The starting design is an antibody Fv that sits against the helices of a DUF309 domain-containing protein from Chloroflexota, using loops from both its heavy chain (HC) and light chain (LC). All structures and binding effects described here are computed, not measured.

Target: MPPHAVDGIRLFNAGQYWRAHEALEAAWREEPGAVRDLYRGILQAGVVYLHIERGNLPGALKVYHRCRRWLALYPDVCRGVDVAKLRLDLDHAVEEARRLGVNGIGEFDRALFKPVEVR

Starting design: VH: EVQLVQSGAEVKKPGESLKISCKGSGYNFTDYDVGWVRQMPGKGLEWMGDIYPDESVATYSEKFKVQVTISADKSISTAYLQWSSLKASDTAMYYCARMKEFWDSGAEAPFDYWGQGTLVTVSS VL: DIVMTQTPLSLSVTPGQPASISCRSSQSLDDSGRMAVFHWYLQKPGQSPQLLIYKVSNRASGVPDRFSGSGSGTDFTLKISRVEAEDVGVYYCSQRDLRKLTFGQGTKVEIK

This is the structural model for those sequences.
């Protein structure tokens, strides 16, 4: 994995989703190949969690739909990233955000924001 | 080309219901929020709320959330603004506008395309 | 909610002269953890509003370079270097947090 992608995943796993977004966007810009949008998918997963943290359910749902379209392009493991786990973790977080709704999203359990696993 | 076409002018009496529409064309309707903006005669712009059509999730200004219902029918690329009981103070021009989410900063985009407006007149 | 306060509310300008419009937010738009974005709109007489300047300083497509925006924190400015007859209308600043949008009251620009 390129250095910006490694750094972005480290920041993501530290819960620093804004900074992770910046690093992964740099990885996306530098990537000429088909894996380019894997980095876009990972950064958007972090942005979903950021919207949930900020209580913005519509924003979280908009980014989630785009994120899922990018992540659907990749196999279960891609460039060492466990993409299957990321898709599942993201779906679980969004399902809970939907269940809480606009009025309940402030009660969201941050423990549902799982780390990206790299093999 | 991107267009937002609103339903025609309305003349109503207090207590009547009303549903006005905003039809989007020239883009993938479900990918973009539609916002509603009120302009009272001689006054400025007031944001009323938005809808994300794909999930039918609406956000309301605190001022308007008990006054109106915002909805969408994505099968016909149309957003709606609806009153159950109009008041004379609802007399205004109502605009719909399109907004796209930008991911690069996590910030939301401005309203880049606007409908032509729907004049609603509520009088006895 | 974040209140956007514009000054002046009305401006009468001789053609070819500069104009400046200020917009102040009730809270800083640059605070850590806040993702608010600042924009300017123009509503010409009898027309729908149109995007003029987005993200503080970026001109929308088709907007002449005599328009410029600047600012940060709580203080934002729109400048027109040389006002032309086509620039008449009402200028609105706005901010959008991740959840809520607010407009300024508007500044009416007229030609003397």
């Amino acid at each position: 994995m390129p250095p910006h992608a490694v750094d972005g995943i480290r920041l993501f796993n530290a819960g620093q989703y804004w900074r992770a977004h910046e690093a992964l966007e740099a990885a996306w810009r530098e990537e000429p190949g088909a894996v380019r949008d894997l980095y876009r998918g990972i950064l958007q997963a972090g942005v979903v969690y950021l919207h949930i943290e900020r209580g913005n359910l519509p924003g979280a749902l908009k980014v989630y739909h785009r994120c899922r379209r990018w992540l659907a392009l990749y196999p279960d493991v891609c460039r060492g990233v466990d993409v299957a786990k990321l898709r599942l973790d993201l779906d679980h977080a969004v399902e809970e955000a939907r269940r809480l709704g606009v009025n309940g999203i402030g009660e969201f359990d941050r423990a549902l924001f799982k780390p990206v696993e790299v093999r | 080309e991107v267009q937002l076409v609103q339903s025609g002018a309305e003349v109503k009496k207090p207590g009547e219901s009303l549903k006005i529409s905003c039809k989007g064309s020239g883009y993938n309707f479900t990918d973009y929020d539609v916002g509603w903006v009120r302009q009272m005669p001689g006054k400025g712009l007031e944001w009323m709320g938005d809808i994300y059509p794909d999930e039918s999730v609406a956000t309301y200004s605190e001022k308007f959330k008990v006054q109106v219902t915002i909805s969408a029918d994505k099968s016909i690329s149309t957003a709606y603004l609806q009153w159950s009981s109009l008041k004379a103070s609802d007399t205004a021009m109502y605009y719909c506008a399109r907004m796209k989410e930008f991911w690069d900063s996590g910030a939301e985009a401005p309203f880049d395309y606007w409908g032509q407006g729907t004049l609603v007149t509520v009088s006895s | 909610d974040i209140v956007m306060t514009q000054t002046p509310l009305s401006l009468s300008v001789t053609p070819g002269q500069p104009a400046s419009i200020s917009c102040r937010s009730s809270q800083s738009l640059d605070d850590s953890g806040r993702m608010a974005v600042f924009h300017w709109y123009l509503q010409k007489p009898g027309q729908s509003p149109q995007l003029l300047i987005y993200k503080v300083s970026n001109r929308a497509s088709g907007v002449p370079d005599r328009f410029s925006g600047s600012g940060s924190g709580t203080d934002f400015t729109l400048k027109i270097s040389r006002v032309e007859a086509e620039d008449v209308g009402v200028y609105y600043c706005s901010q959008r947090d991740l959840r809520k949008l607010t407009f300024g009251q508007g500044t009416k620009v007229e030609i003397k």

Numbering is sequential along each chain. Antibody residues carry HC or LC, and unprefixed residues are the target's. HC Asp33 and HC Glu108 form salt bridges with Lys62, HC Asp31 with Arg69, and HC Glu55 with Arg98. HC Tyr52 lies against Leu61, Lys62 and His65, while the LC covers Trp18, Leu50, His51, Arg54 and Asn56. Each variant is built on and compared with the baseline, the best design so far.

HC E101N with LC M35D replaces a glutamate that grazes Arg66 and a methionine resting on Trp18 and Leu50. The variant is predicted to diminish binding. It yields no reliable pose, though a charge beside those two hydrophobic residues is a plausible cost.

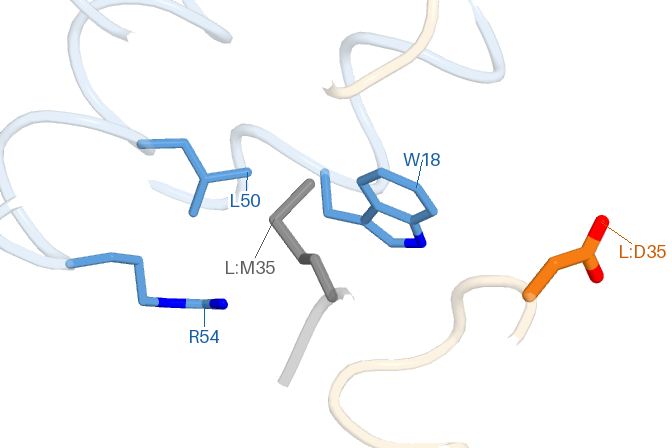
LC M35D near Trp18, Leu50 and Arg54, overlaid on the earlier pose, with the old side chain gray, the new one orange and target residues blue. These views use one predicted model apiece and draw its polar contacts as dashes; the text goes by what most predictions agree on, which may be fewer bonds.

HC D54E/G106P with LC R34G changes three residues that only brush the target, at His65, at Val47 and His51, and at Arg54, respectively. Together they are predicted to boost binding greatly, and this becomes the baseline. HC Glu54 reaches His65, and HC Pro106 nestles against Trp18, His21, Val47 and Leu50. The proline probably fills a hydrophobic patch, while removing LC Arg34 may ease repulsion with Arg54, which now pairs with LC Asp97. The individual contributions are not separated.

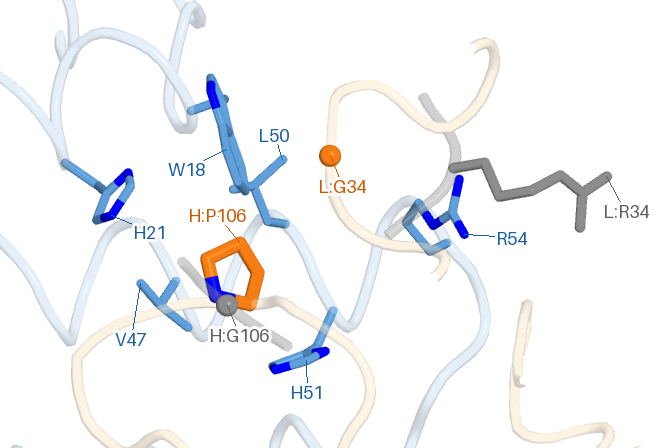
HC G106P and LC R34G with Trp18, His21, Val47, Leu50 and Arg54.

In LC G33F/D97W, the glycine hardly meets Trp18 and the aspartate holds that new salt bridge. The pair is predicted to diminish binding. LC Phe33 gains Trp18 and Leu50, but LC Met35 loses Leu50 and LC Trp97 finds no stable partner, so the bridge seems to be traded for little.

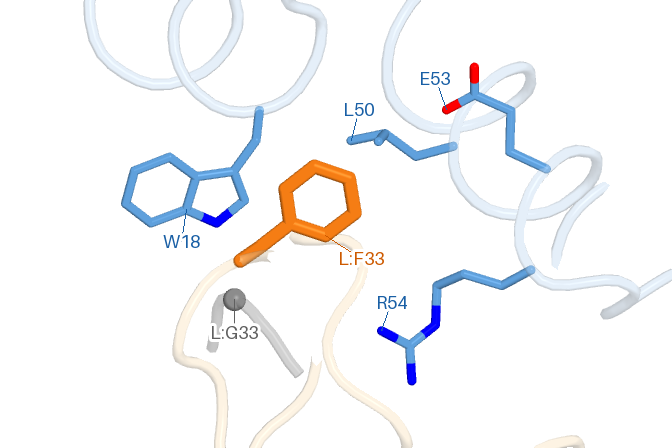
LC G33F beside Trp18, Leu50, Glu53 and Arg54.

HC D31K reverses a charge paired with Arg66 and Arg69, while LC M35F alters the side chain lying on Trp18, Leu50 and Arg54. Predicted binding is essentially unchanged, and the baseline stays. The phenylalanine keeps all three contacts. HC Lys31 sits near the like-charged Arg69, a cost perhaps offset by a new bridge from HC Glu101 to Arg66.

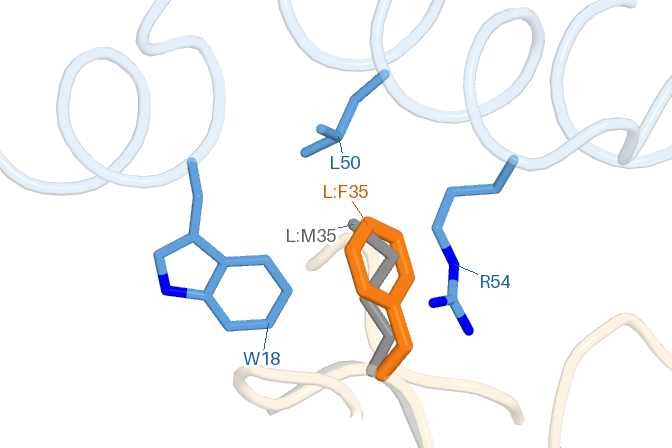
LC M35F with Trp18, Leu50 and Arg54.

HC E55Y/W103T removes a glutamate that bridges to Arg98 and hydrogen-bonds to His65, plus a tryptophan lying on Lys62 and Arg66. This is predicted to diminish binding sharply. HC Tyr55 still touches Leu61 and Arg98 but makes neither polar link, and HC Thr103 has only a backbone hydrogen bond to Gln44. The lost polar links probably contribute.

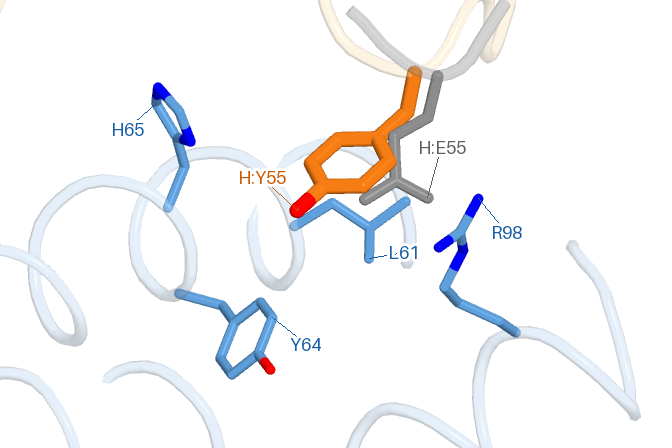
HC E55Y among Leu61, Tyr64, His65 and Arg98.

HC D104S comes with LC R99T. The aspartate pairs with Arg40 and hydrogen-bonds to Gln44; the arginine hydrogen-bonds to Asn56 and leans on Pro58. The mutations are predicted to diminish binding. The pose shifts, HC Ser104 scarcely reaches the target, and LC Thr99 merely rests on Asn56, suggesting that polar anchors have been lost.

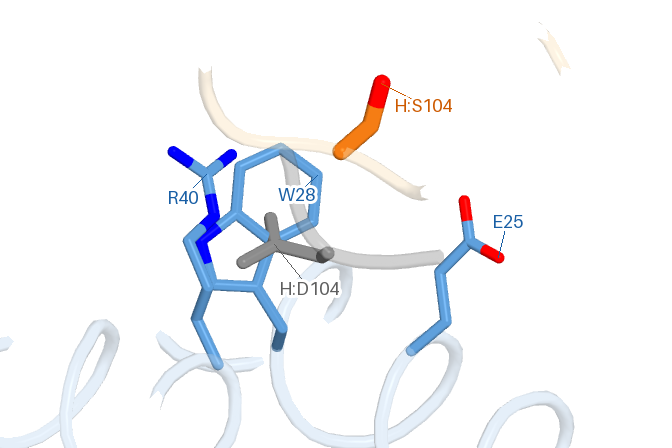
HC D104S near Glu25, Trp28 and Arg40, with the old binder overlaid on the new pose.

HC Y52H/E55T with LC R99Y changes the tyrosine on Leu61, Lys62 and His65, the glutamate paired with Arg98, and the arginine at Asn56. Binding is predicted to diminish greatly. No dependable pose emerges, so contacts cannot explain the result.

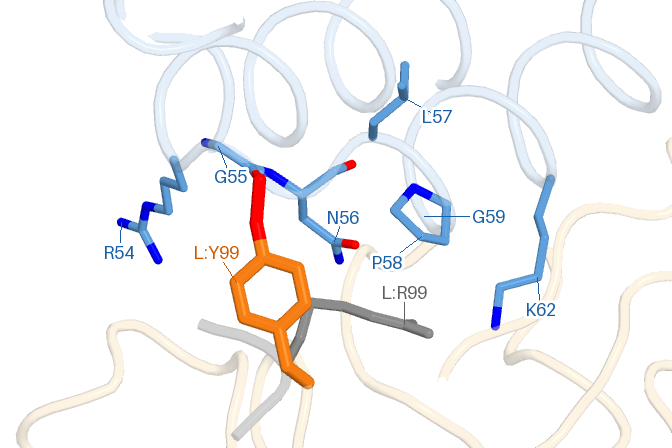
LC R99Y near Asn56, Pro58 and Lys62.

HC T59M/W103E replaces a threonine just touching Pro58 and the tryptophan on Lys62 and Arg66. The variant is predicted to boost binding strongly and is carried forward. HC Met59 settles on Pro58 and Val102, while HC Glu103 gains a salt bridge to Arg40 and a backbone hydrogen bond to Gln44. HC Glu101 also pairs with Arg66. Longer hydrophobic reach and an acid facing basic residues may both help.

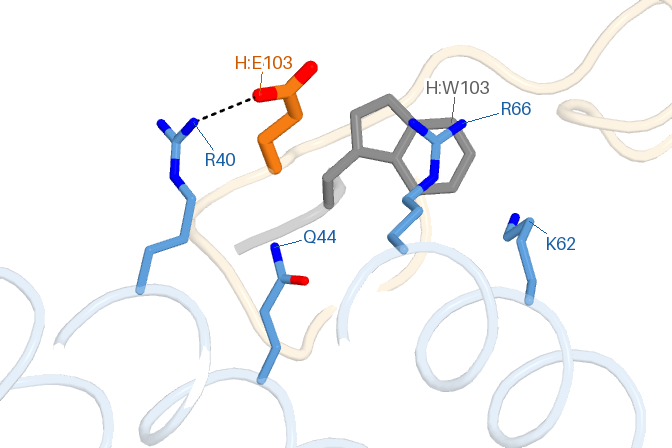
HC W103E with Arg40, Gln44, Lys62 and Arg66.

HC V57L/D104M/P106L alters the valine on Leu57, Pro58 and Leu61, the aspartate paired with Arg40, and the proline in the Trp18 patch. These mutations are predicted to diminish binding severely. HC Leu57 keeps only Pro58, HC Met104 exchanges the salt bridge for packing around Trp28, and HC Leu106 moves toward His51, Lys62 and Val63. The larger side chains apparently fit these sites less well.

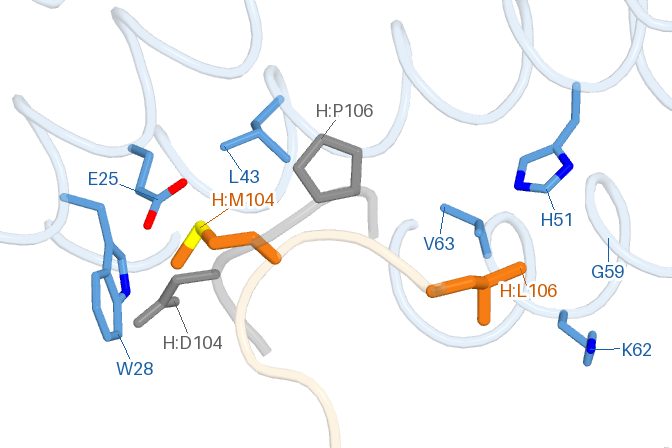
HC D104M/P106L near Trp28, Leu43, His51 and Val63, with the old binder overlaid on the new pose.

HC E101D shortens an acid that bridges both Lys62 and Arg66, and LC R99V replaces the arginine on Asn56 and Pro58. The combination is predicted to diminish binding. HC Asp101 reaches only Arg66, and LC Val99 skims the Asn56 loop. Length may matter at both positions.

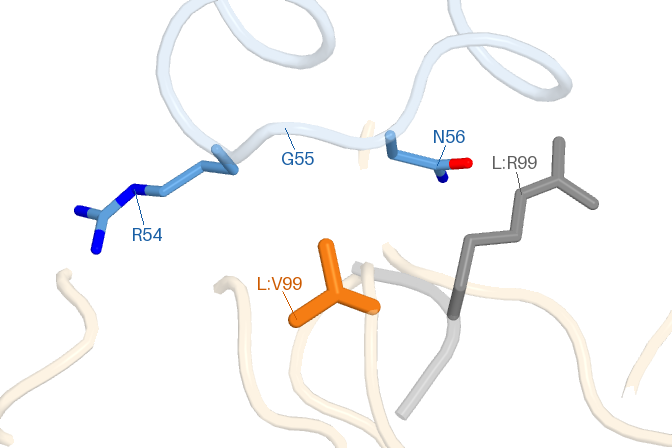
LC R99V near Arg54, Gly55 and Asn56, with the old binder overlaid on the new pose.

LC G33N/M35F/R99Q changes a glycine grazing Trp18 and Arg54, the methionine now on Leu50, and the arginine at Asn56. Predicted binding diminishes steeply. LC Asn33 adds little, LC Phe35 covers Trp18, Leu50 and Arg54, and LC Gln99 bonds to the Gly55 backbone but misses Pro58. HC Glu101 also loses Lys62. Since the phenylalanine appeared earlier in a neutral variant, the other two mutations are likelier causes.

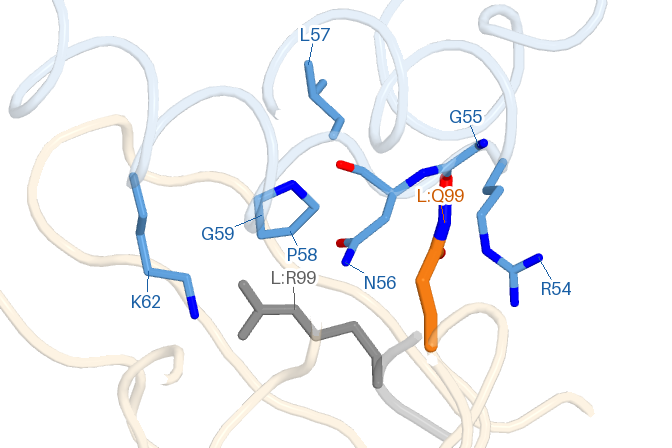
LC R99Q beside Gly55, Asn56 and Pro58.

HC D33S/P106L removes an aspartate paired with Lys62 and the proline on Trp18, His21, Val47 and Leu50. The variant is predicted to diminish binding greatly. HC Ser33 hardly reaches Lys62, which loses HC Glu101 as well. HC Leu106 stays in the patch but lacks Leu50 and the backbone hydrogen bond to His51. Either set of losses could be responsible.

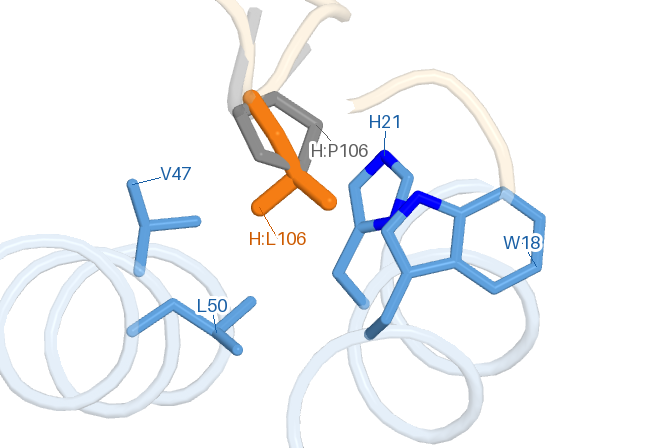
HC P106L with Trp18, His21, Val47 and Leu50.

HC M59T/P106G restores the starting residues in place of the methionine on Pro58 and Val102 and the same proline, while LC G34D replaces a glycine brushing Trp18. This is predicted to diminish binding sharply. All three new residues make only glancing contact, consistent with the lost hydrophobic packing being valuable.

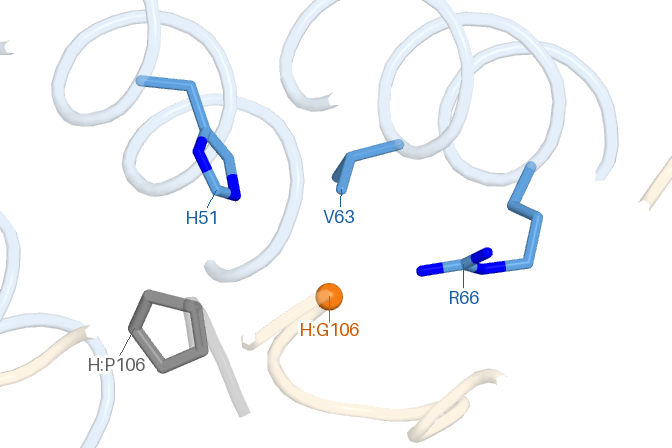
HC P106G near His51, Val63 and Arg66, with the old binder overlaid on the new pose.

HC F102D with LC M35L changes a phenylalanine with no lasting target contact and the methionine on Leu50. The pair is predicted to boost binding and becomes the baseline. LC Leu35 spans Trp18, Leu50 and Arg54. HC Asp102 has no steady partner either, but neighboring HC Glu103 gains hydrogen bonds to Gln44 and Trp70, even as HC Glu101 loses Lys62. Better packing, an adjusted loop or both may explain the gain.

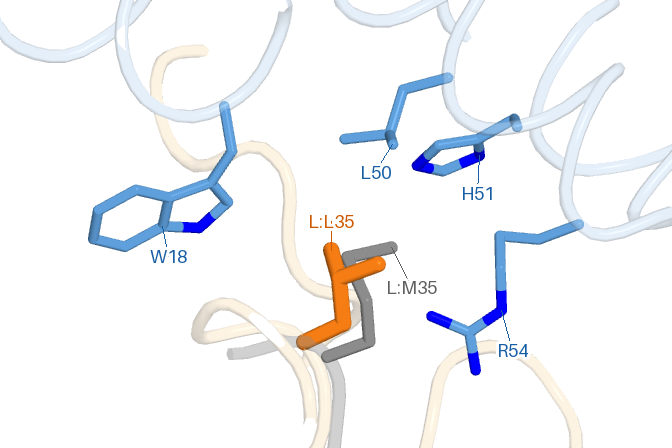
LC M35L with Trp18, Leu50, His51 and Arg54.

HC E103W with LC R99Y replaces the glutamate bonded to Gln44 and Trp70 and the arginine bonded to Asn56. Binding is predicted to diminish greatly. HC Trp103 touches only Arg66, and LC Tyr99 grazes Gly55. Aromatic bulk seems a poor substitute for those hydrogen bonds.

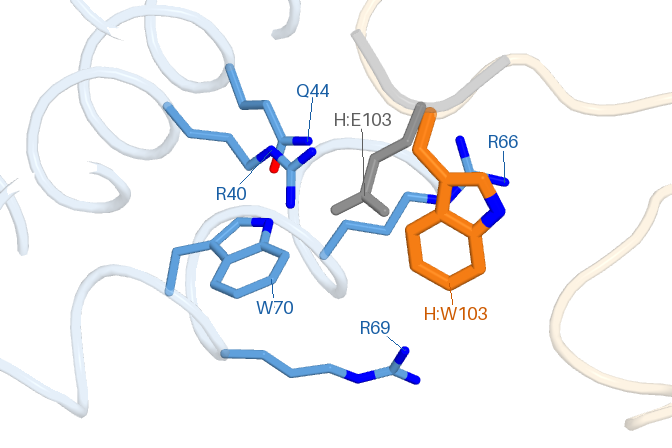
HC E103W with Gln44, Arg66 and Trp70.

HC E103W with LC G34L/R99Y replaces the same two hydrogen-bonding residues and also the glycine near Trp18. It too is predicted to diminish binding greatly. HC Trp103 keeps a backbone bond to Gln44, LC Tyr99 rests on Asn56, and LC Leu34 only brushes Arg54. The side-chain hydrogen bonds are still missing, probably at a similar cost.

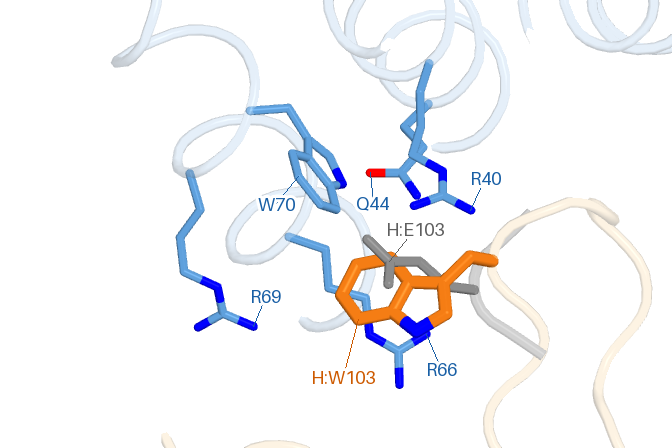
HC E103W among Arg40, Gln44, Arg66, Arg69 and Trp70.

The best design overall carries HC D54E/T59M/F102D/W103E/G106P and LC R34G/M35L. It is predicted to bind far better than the starting design, with a confidently modelled interface.

Final design: VH: EVQLVQSGAEVKKPGESLKISCKGSGYNFTDYDVGWVRQMPGKGLEWMGDIYPEESVAMYSEKFKVQVTISADKSISTAYLQWSSLKASDTAMYYCARMKEDEDSPAEAPFDYWGQGTLVTVSS VL: DIVMTQTPLSLSVTPGQPASISCRSSQSLDDSGGLAVFHWYLQKPGQSPQLLIYKVSNRASGVPDRFSGSGSGTDFTLKISRVEAEDVGVYYCSQRDLRKLTFGQGTKVEIK

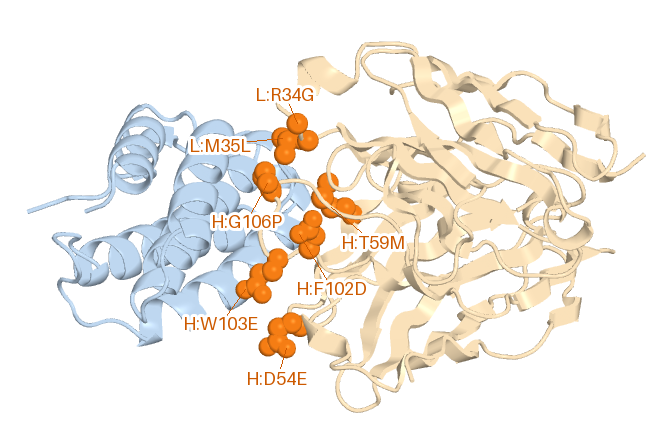
The whole final complex, with the target pale blue, the binder pale orange and side chains that differ from the start as orange spheres.

Against this target, the predictions favor acids facing the basic residues: HC Asp33 at Lys62, HC Glu55 at Arg98, HC Glu101 at Arg66 and HC Asp104 at Arg40, with HC Glu103 hydrogen-bonding to Gln44 and Trp70. They favor well-fitted hydrophobic side chains on two patches, with HC Pro106 and LC Leu35 around Trp18, and HC Tyr52, HC Val57 and HC Met59 around Pro58. At Asn56 they favor the long hydrogen-bond donor LC Arg99, since every variant replacing it fares worse despite its closeness to Lys62.

Because mutations always come in groups, these preferences are inferences. They argue against shortening or neutralizing the paired acids, placing an acid at LC position 35, exchanging HC Pro106 for glycine or leucine, and trading hydrogen bonds or salt bridges for aromatic bulk.